# Editing a minibinder against a TetR family regulator

The target is a TetR family transcriptional regulator from Pseudomonadaceae.

Target sequence: MSTLSDESRQIVASLAHRVGPNADIATVAQAIASILQDMDAALTPIIGQQGVAALYRRSLHLCASNHPRLVGTYDSVLASLDLTALKSVLVEQSEADALFFGEVMLTTFYELLTTLIGPSLTARLLRGVWEPSLSDTPSQEISP

Starting binder sequence: SENEKAFKGVVKLAESFSKADMRRMMRLYRAILREVDESGVKDKGYKALLRAMIAYLDKKANA

The predicted pose of the binder on its target:
Amino acid sequence: MSTLSDESRQIVASLAHRVGPNADIATVAQAIASILQDMDAALTPIIGQQGVAALYRRSLHLCASNHPRLVGTYDSVLASLDLTALKSVLVEQSEADALFFGEVMLTTFYELLTTLIGPSLTARLLRGVWEPSLSDTPSQEISP
Amino acid sequence: SENEKAFKGVVKLAESFSKADMRRMMRLYRAILREVDESGVKDKGYKALLRAMIAYLDKKANA
Repeated sequence: MSTLSDESRQIVASLAHRVGPNADIATVAQAIASILQDMDAALTPIIGQQGVAALYRRSLHLCASNHPRLVGTYDSVLASLDLTALKSVLVEQSEADALFFGEVMLTTFYELLTTLIGPSLTARLLRGVWEPSLSDTPSQEISP
Repeated sequence: SENEKAFKGVVKLAESFSKADMRRMMRLYRAILREVDESGVKDKGYKALLRAMIAYLDKKANA
């Protein structure tokens, strides 16, 4: 009964770990982009880049719908769906707003995937994304 | 090619799927197909790929 809450806590903890305690806005934006890139790399071989983009788009719409205060920020990211644009949008925010943006987006994406394919398969597909504690090297980067 | 790589990826991954996992992946592909269709983005061949992957898993789950 702890799977959904534990997964959300792991995502939040993973982001907080990458950010650190007194990070500037550029570091927060990069941490969010890094996790999204890791998720993209894990899923693209199975659903294609266009499938990843479609899931991101749906997740951003859900975020905007559930968090009207940040709707403009989510809509700006939706306009291009690339990490450079994402970072450009986030560096205009306070650190707290950027961090909240990232936590909501990442947890919403994870929950969307879990709703579609269940927690076990979701965890299997995204295994390397949340577990940086012993190594900062995602398994996909080591492959070559 | 990116489409061929994705199809080969799901075929490989499905070697370890239960029938329930196959149905879960079909649900994912159908959700993506809806999103691509509703977005109005023109996509040469990607929707056909999604349908082919759904058909593949459907056949495998019922074999």

Every structure and every change in binding described here is computed, not measured.

## Round 1: K5→R

Q: If the K5→R variant were built, would it bind better than the starting design, our first baseline?

A: Probably not; the two are predicted to be even. Lysine and arginine are both long and positively charged, and from this spot in the binder's first helix either only grazes target P45. The baseline stands.

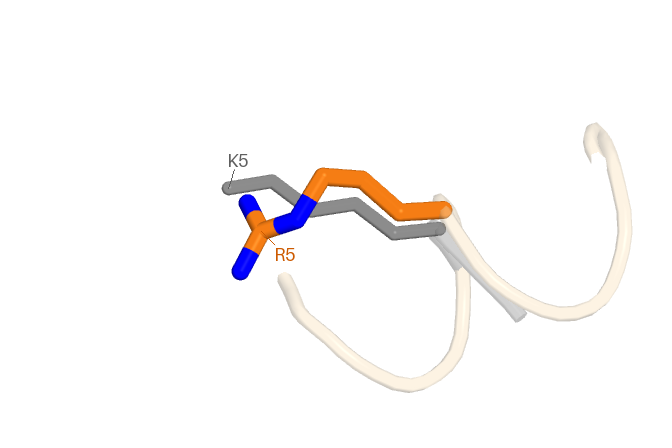
K5→R, with the old side chain in gray and the new in orange; target residues, blue in close-ups, are too distant to appear here. The close-ups each come from a single predicted structure, whose polar contacts are dashed; the text follows the consensus of the predictions, so the two can differ.

## Round 2: Y29→F, S39→A and D43→A

Q: How do Y29→F, S39→A and D43→A together look for binding?

A: Promising: predicted binding improves, and this becomes the baseline. In the binder's second helix, F29 loses tyrosine's hydrogen bond to the backbone of target I46 but stays against target I47, while A39 rests more closely on target R57 than serine does. In the following loop, A43 gives up a hydrogen bond to target Q50. Elsewhere, binder V10 settles onto target I46. Closer packing may outweigh the lost bonds, but no single edit can take the credit.

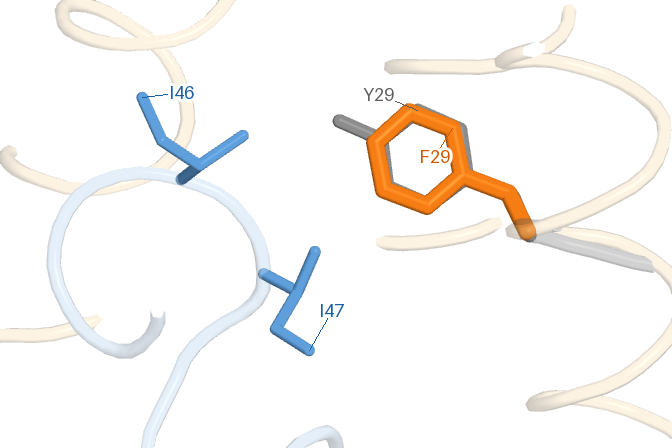
Y29→F beside target I46 and I47.

## Round 3: F17→L and A43→D

Q: Assume F17→L and A43→D are introduced. Is binding predicted to drop?

A: No, it is predicted to rise, and both edits are carried forward. Binder D43 recovers its hydrogen bond and packing with target Q50. In the loop after the first helix, F17 presses on target L121, whereas the smaller L17 only brushes target L121 and R124. The restored bond is a plausible cause, though the edits are not tested separately.

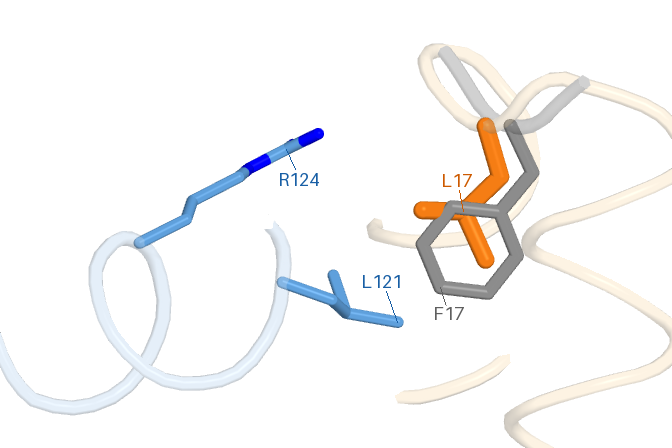
F17→L near target L121 and R124.

## Round 4: D43→Q

Q: Does D43→Q strengthen binding?

A: No, modelled binding stays about the same, and D43 remains. Either side chain lies against target Q50 and hydrogen-bonds to it, suggesting that this loop contact does not require a negative charge.

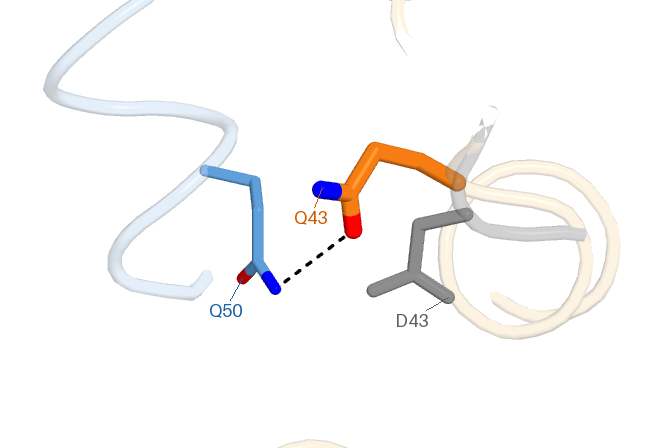
D43→Q beside target Q50.

## Round 5: L17→M and D21→T

Q: I'm curious: do L17→M and D21→T leave the target bound more firmly than the baseline does?

A: No, far less firmly in the prediction, so neither is kept. Binder M17 has no lasting contact with the target, and T21, in the second helix, only skims target L121, which D21 packs against. Binder R27 also loses its packing on target L116, although binder E2 gains contact with target T44. A loosened hold around target L121 may be responsible, through either edit or both.

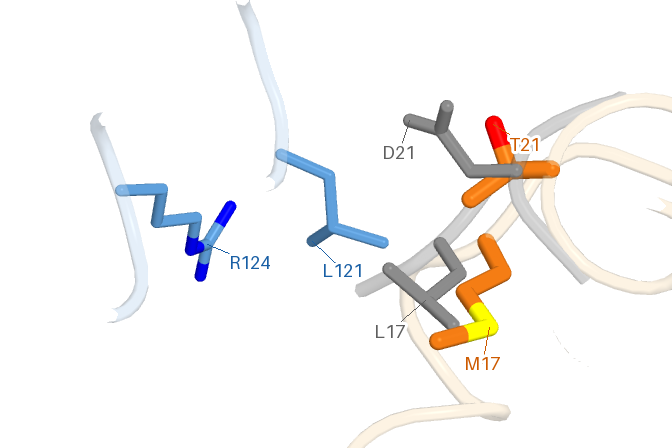
L17→M and D21→T with target L121 and R124.

## Round 6: M25→W and R27→Y

Q: Do M25→W and R27→Y leave binding intact?

A: No, predicted binding is severely impaired, and the baseline stays. In its second helix, M25 sits against target L121, while R27 lies on target L116 and hydrogen-bonds to the backbone of target T115 and L116. The variant cannot be placed reliably, so its contacts are unknown. Tryptophan may be too bulky, and tyrosine may be unable to replace arginine's bonds.

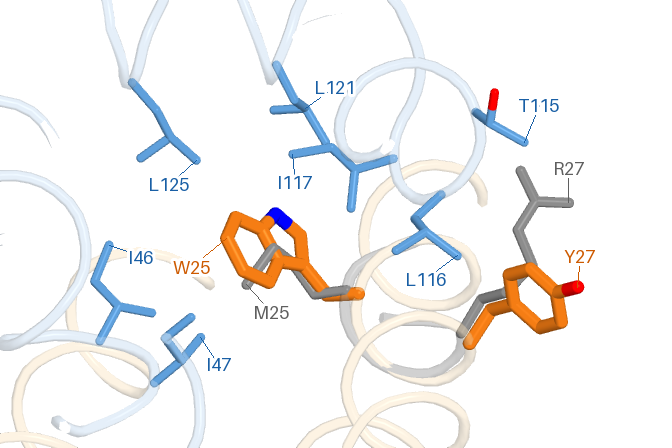
M25→W and R27→Y with target I46, I47, T115, L116, I117, L121 and L125.

## Round 7: L28→S

Q: Assuming the L28→S variant were built, would it beat the baseline?

A: Probably not; it is predicted to fall far short, and L28 stays. This second-helix leucine nestles among target L55, L113, L116 and I117. No dependable bound arrangement emerges with serine, which is probably too small and polar to cover that hydrophobic patch.

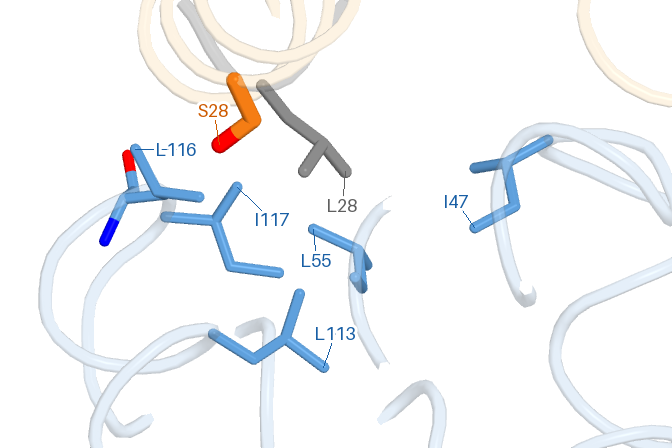
L28→S laid onto the earlier design's pose, with target I47, L55, L113, L116 and I117.

## Round 8: R24→W

Q: How does R24→W look for binding?

A: Poor; computed binding deteriorates sharply, and the edit is dropped. From the second helix, R24 leans on target I117, and tryptophan reaches target L116 as well. However, binder R27 loses both its packing and its backbone hydrogen bond with that leucine. The large ring may gain its contact by displacing a more useful neighbor.

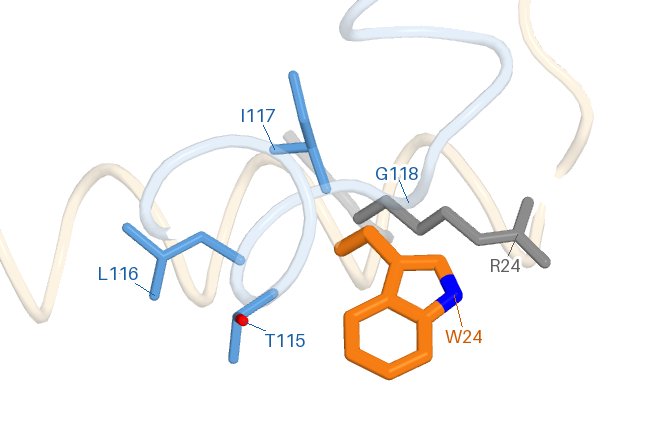
R24→W with target T115, L116, I117 and G118.

## Round 9: E2→T

Q: Suppose E2→T is introduced. Is binding predicted to drop?

A: No, it is predicted to stay level, and the baseline is unchanged. At the start of the first helix, E2 rests on target Q49, which the shorter threonine scarcely reaches. That contact appears to contribute little.

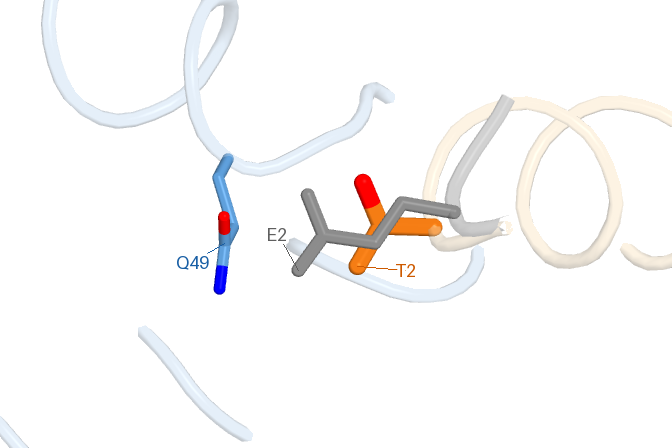
E2→T near target Q49.

## Round 10: V41→I

Q: Does V41→I strengthen the binder's hold?

A: No, predicted binding is about the same, so V41 remains. This loop valine lightly touches target Q50. Isoleucine also brushes target R57, but apparently buries too little extra surface to matter.

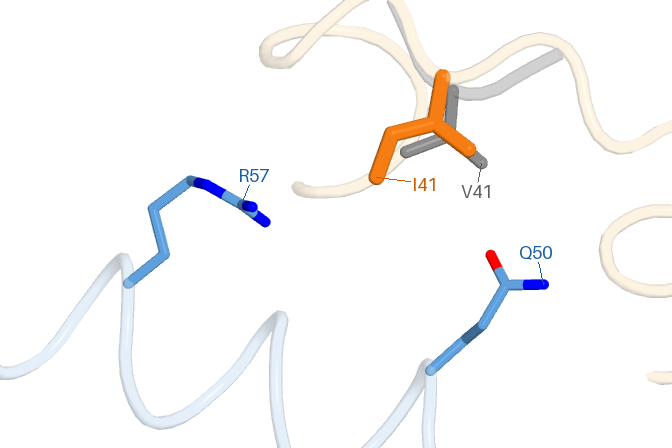
V41→I near target Q50 and R57.

## Round 11: Y46→K

Q: Would you expect Y46→K to leave the target more firmly bound?

A: No, much less firmly by prediction, and Y46 is retained. From the third helix, this tyrosine lies against target Q50 and G51 and hydrogen-bonds to the backbone of target I47 and G51. The lysine variant has no trustworthy placement. A flexible, charged chain probably cannot replace a flat ring and hydroxyl fitted against the backbone that glycine leaves exposed.

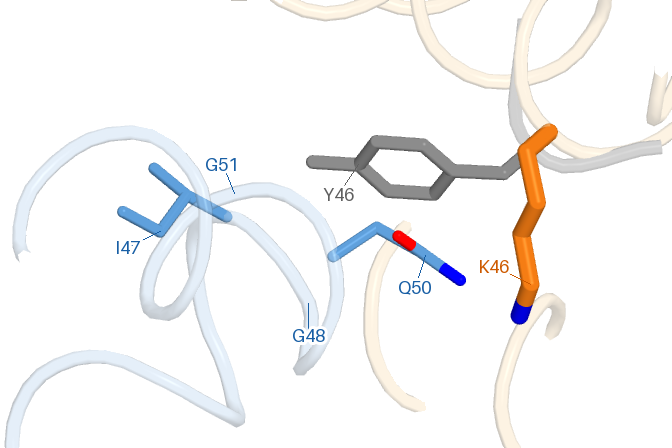
Y46→K with target I47, G48, Q50 and G51.

## Round 12: A6→S and V36→I

Q: Do A6→S and V36→I leave binding intact?

A: Yes, modelled binding is essentially untouched, and neither is adopted. In the first helix, A6 skims target T44, P45, I46 and G48, and serine adds only a faint touch on target I47. In the second helix, residue 36 grazes target A54 either way. Neither edit creates close packing, which may explain the tie.

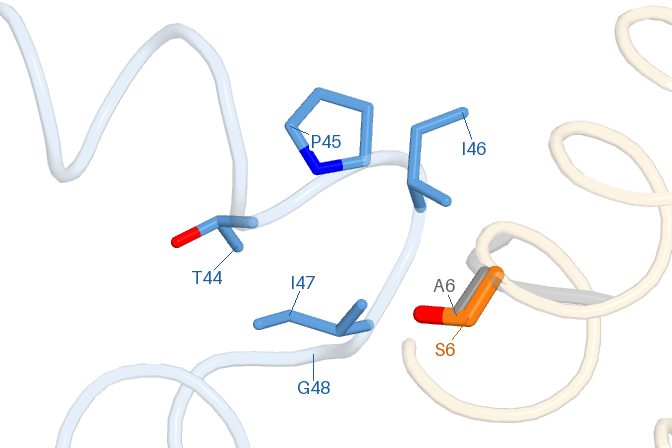
A6→S beside target T44 through G48.

## Round 13: L28→F and F29→W

Q: If built, would a variant with L28→F and F29→W outdo the baseline?

A: Probably not; its predicted binding is far weaker, and it is set aside. Binder F28 keeps leucine's partners and adds target I47, while W29 gains a hydrogen bond to the backbone of target I46. Yet binder R27 and A31 lose their packing on target L116, as does binder I32 on target G51. One or both larger side chains may wedge the second helix away.

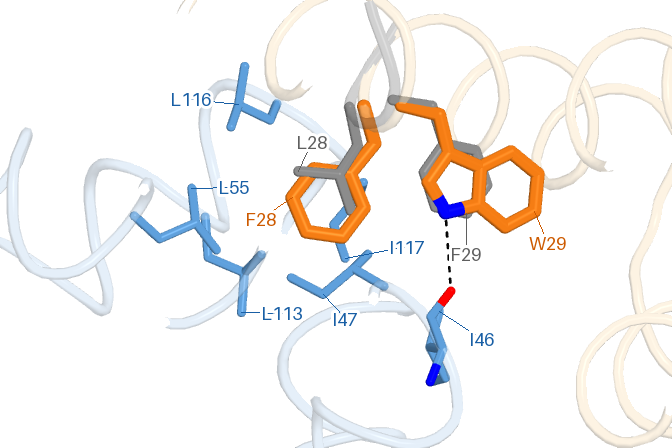
L28→F and F29→W with target I46, I47, L55, L113, L116 and I117.

## Round 14: A6→V

Q: How does A6→V look for binding?

A: Promising: computed binding improves, and V6 joins the baseline. Where alanine barely reaches the target, valine fits against target I46 and I47. Since serine here brings no gain in round 12, albeit alongside another edit, the benefit likely comes from added nonpolar bulk meeting these isoleucines.

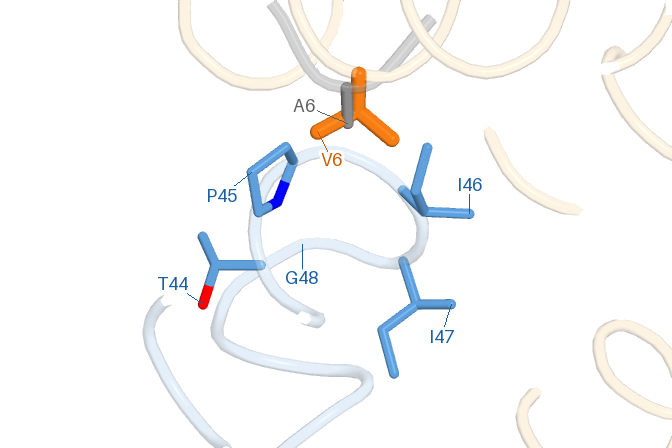
A6→V beside target T44 through G48.

## Round 15: K5→V

Q: Assume K5→V is introduced. Is binding expected to fall?

A: No, it is expected to hold steady, and K5 stays. Valine, like lysine, makes only glancing contact with target P45. Unlike its neighbor at binder position 6, it seems to have little surface within reach.

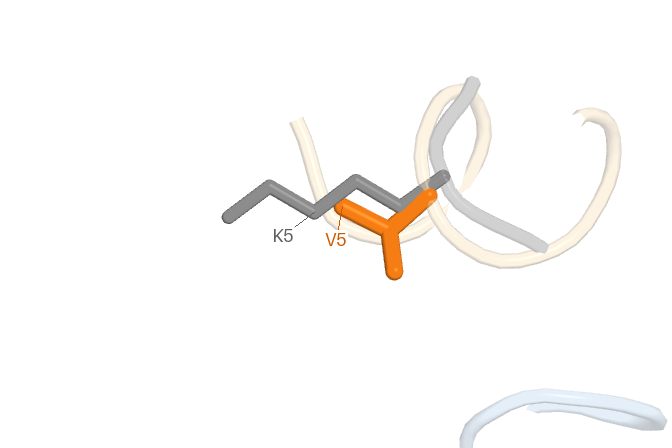
K5→V, with no target residue near enough to draw.

## Round 16: K5→R and D37→N

Q: Do K5→R and D37→N strengthen binding?

A: No, predicted binding hardly changes, and the baseline stands. Binder residue 5 still just brushes target P45, and residue 37, in the second helix, has no persistent target contact in either form. Both seem peripheral.

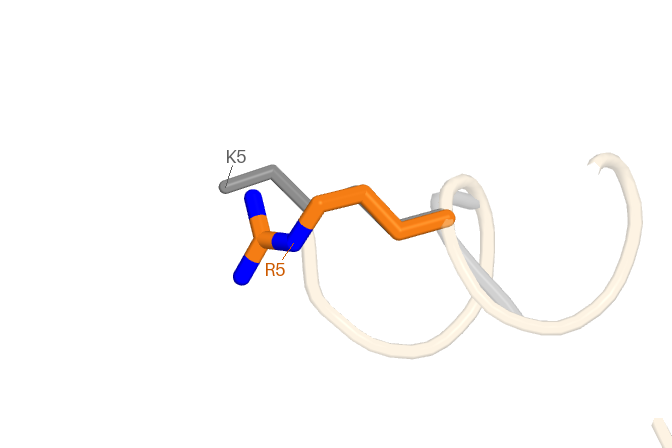
K5→R, with no target residue close enough to show.

## Round 17: D21→I, E35→V and Y46→T

Q: I'd appreciate your view: do D21→I, E35→V and Y46→T leave the target held more firmly?

A: No, the predicted hold is far weaker, and none is kept. In the baseline, D21 meets target L121, E35 in the second helix forms a salt bridge with target R58, and Y46 bonds to the target's backbone. The variant's position on the target is uncertain. Valine cannot form the bridge and threonine lacks tyrosine's reach, but each edit's share of the loss is unknown.

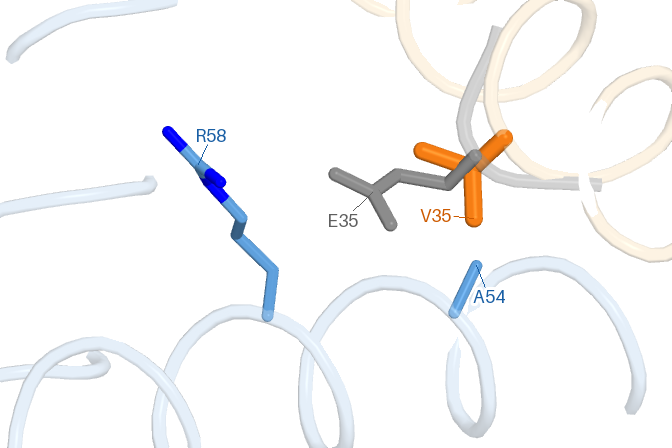
E35→V with target A54 and R58.

## The design with A6→V, F17→L, Y29→F and S39→A

The best design is the round 14 variant. It is predicted to bind far better than the start, with a confidently modelled interface.

Final sequence: SENEKVFKGVVKLAESLSKADMRRMMRLFRAILREVDEAGVKDKGYKALLRAMIAYLDKKANA

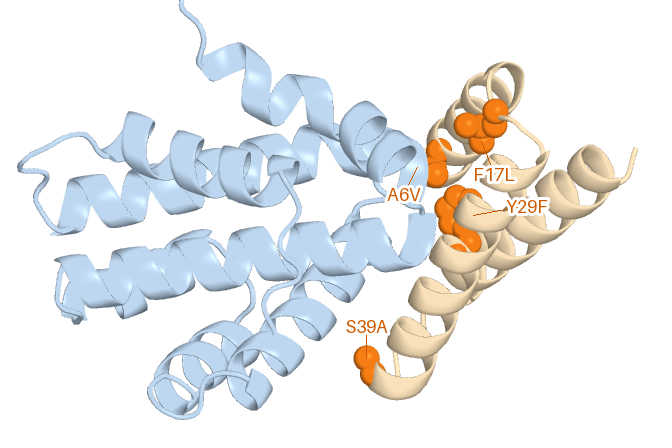
The final complex, with the target in pale blue, the binder in pale orange and side chains that differ from the start as orange spheres.

## What this target wants from a binder

The predictions favor well-fitted nonpolar side chains over the target's hydrophobic surface. Binder L28 covers target L55, L113, L116 and I117, flanked by binder A31 and I32. Binder V6, V10, L13 and F29 cover target I46 and I47, with valine at position 6 the only gain traced to a single edit. Binder L17, D21 and M25 surround target L121.

Around this core, the favored design keeps tyrosine at binder position 46 and arginine at 27, both bonding to the target's backbone. It also pairs binder E35 with target R58 and binder S16 with target R124. Aspartate or glutamine at binder position 43 suits target Q50.

The predictions disfavor serine at binder position 28, lysine at 46 and tryptophan at 24, as well as the paired aromatic enlargements at 28 and 29, aromatics at 25 and 27 together, and M17 combined with T21. An added contact can come at a neighbor's expense. The edits tried at binder positions 2, 5, 36, 37 and 41 make little predicted difference.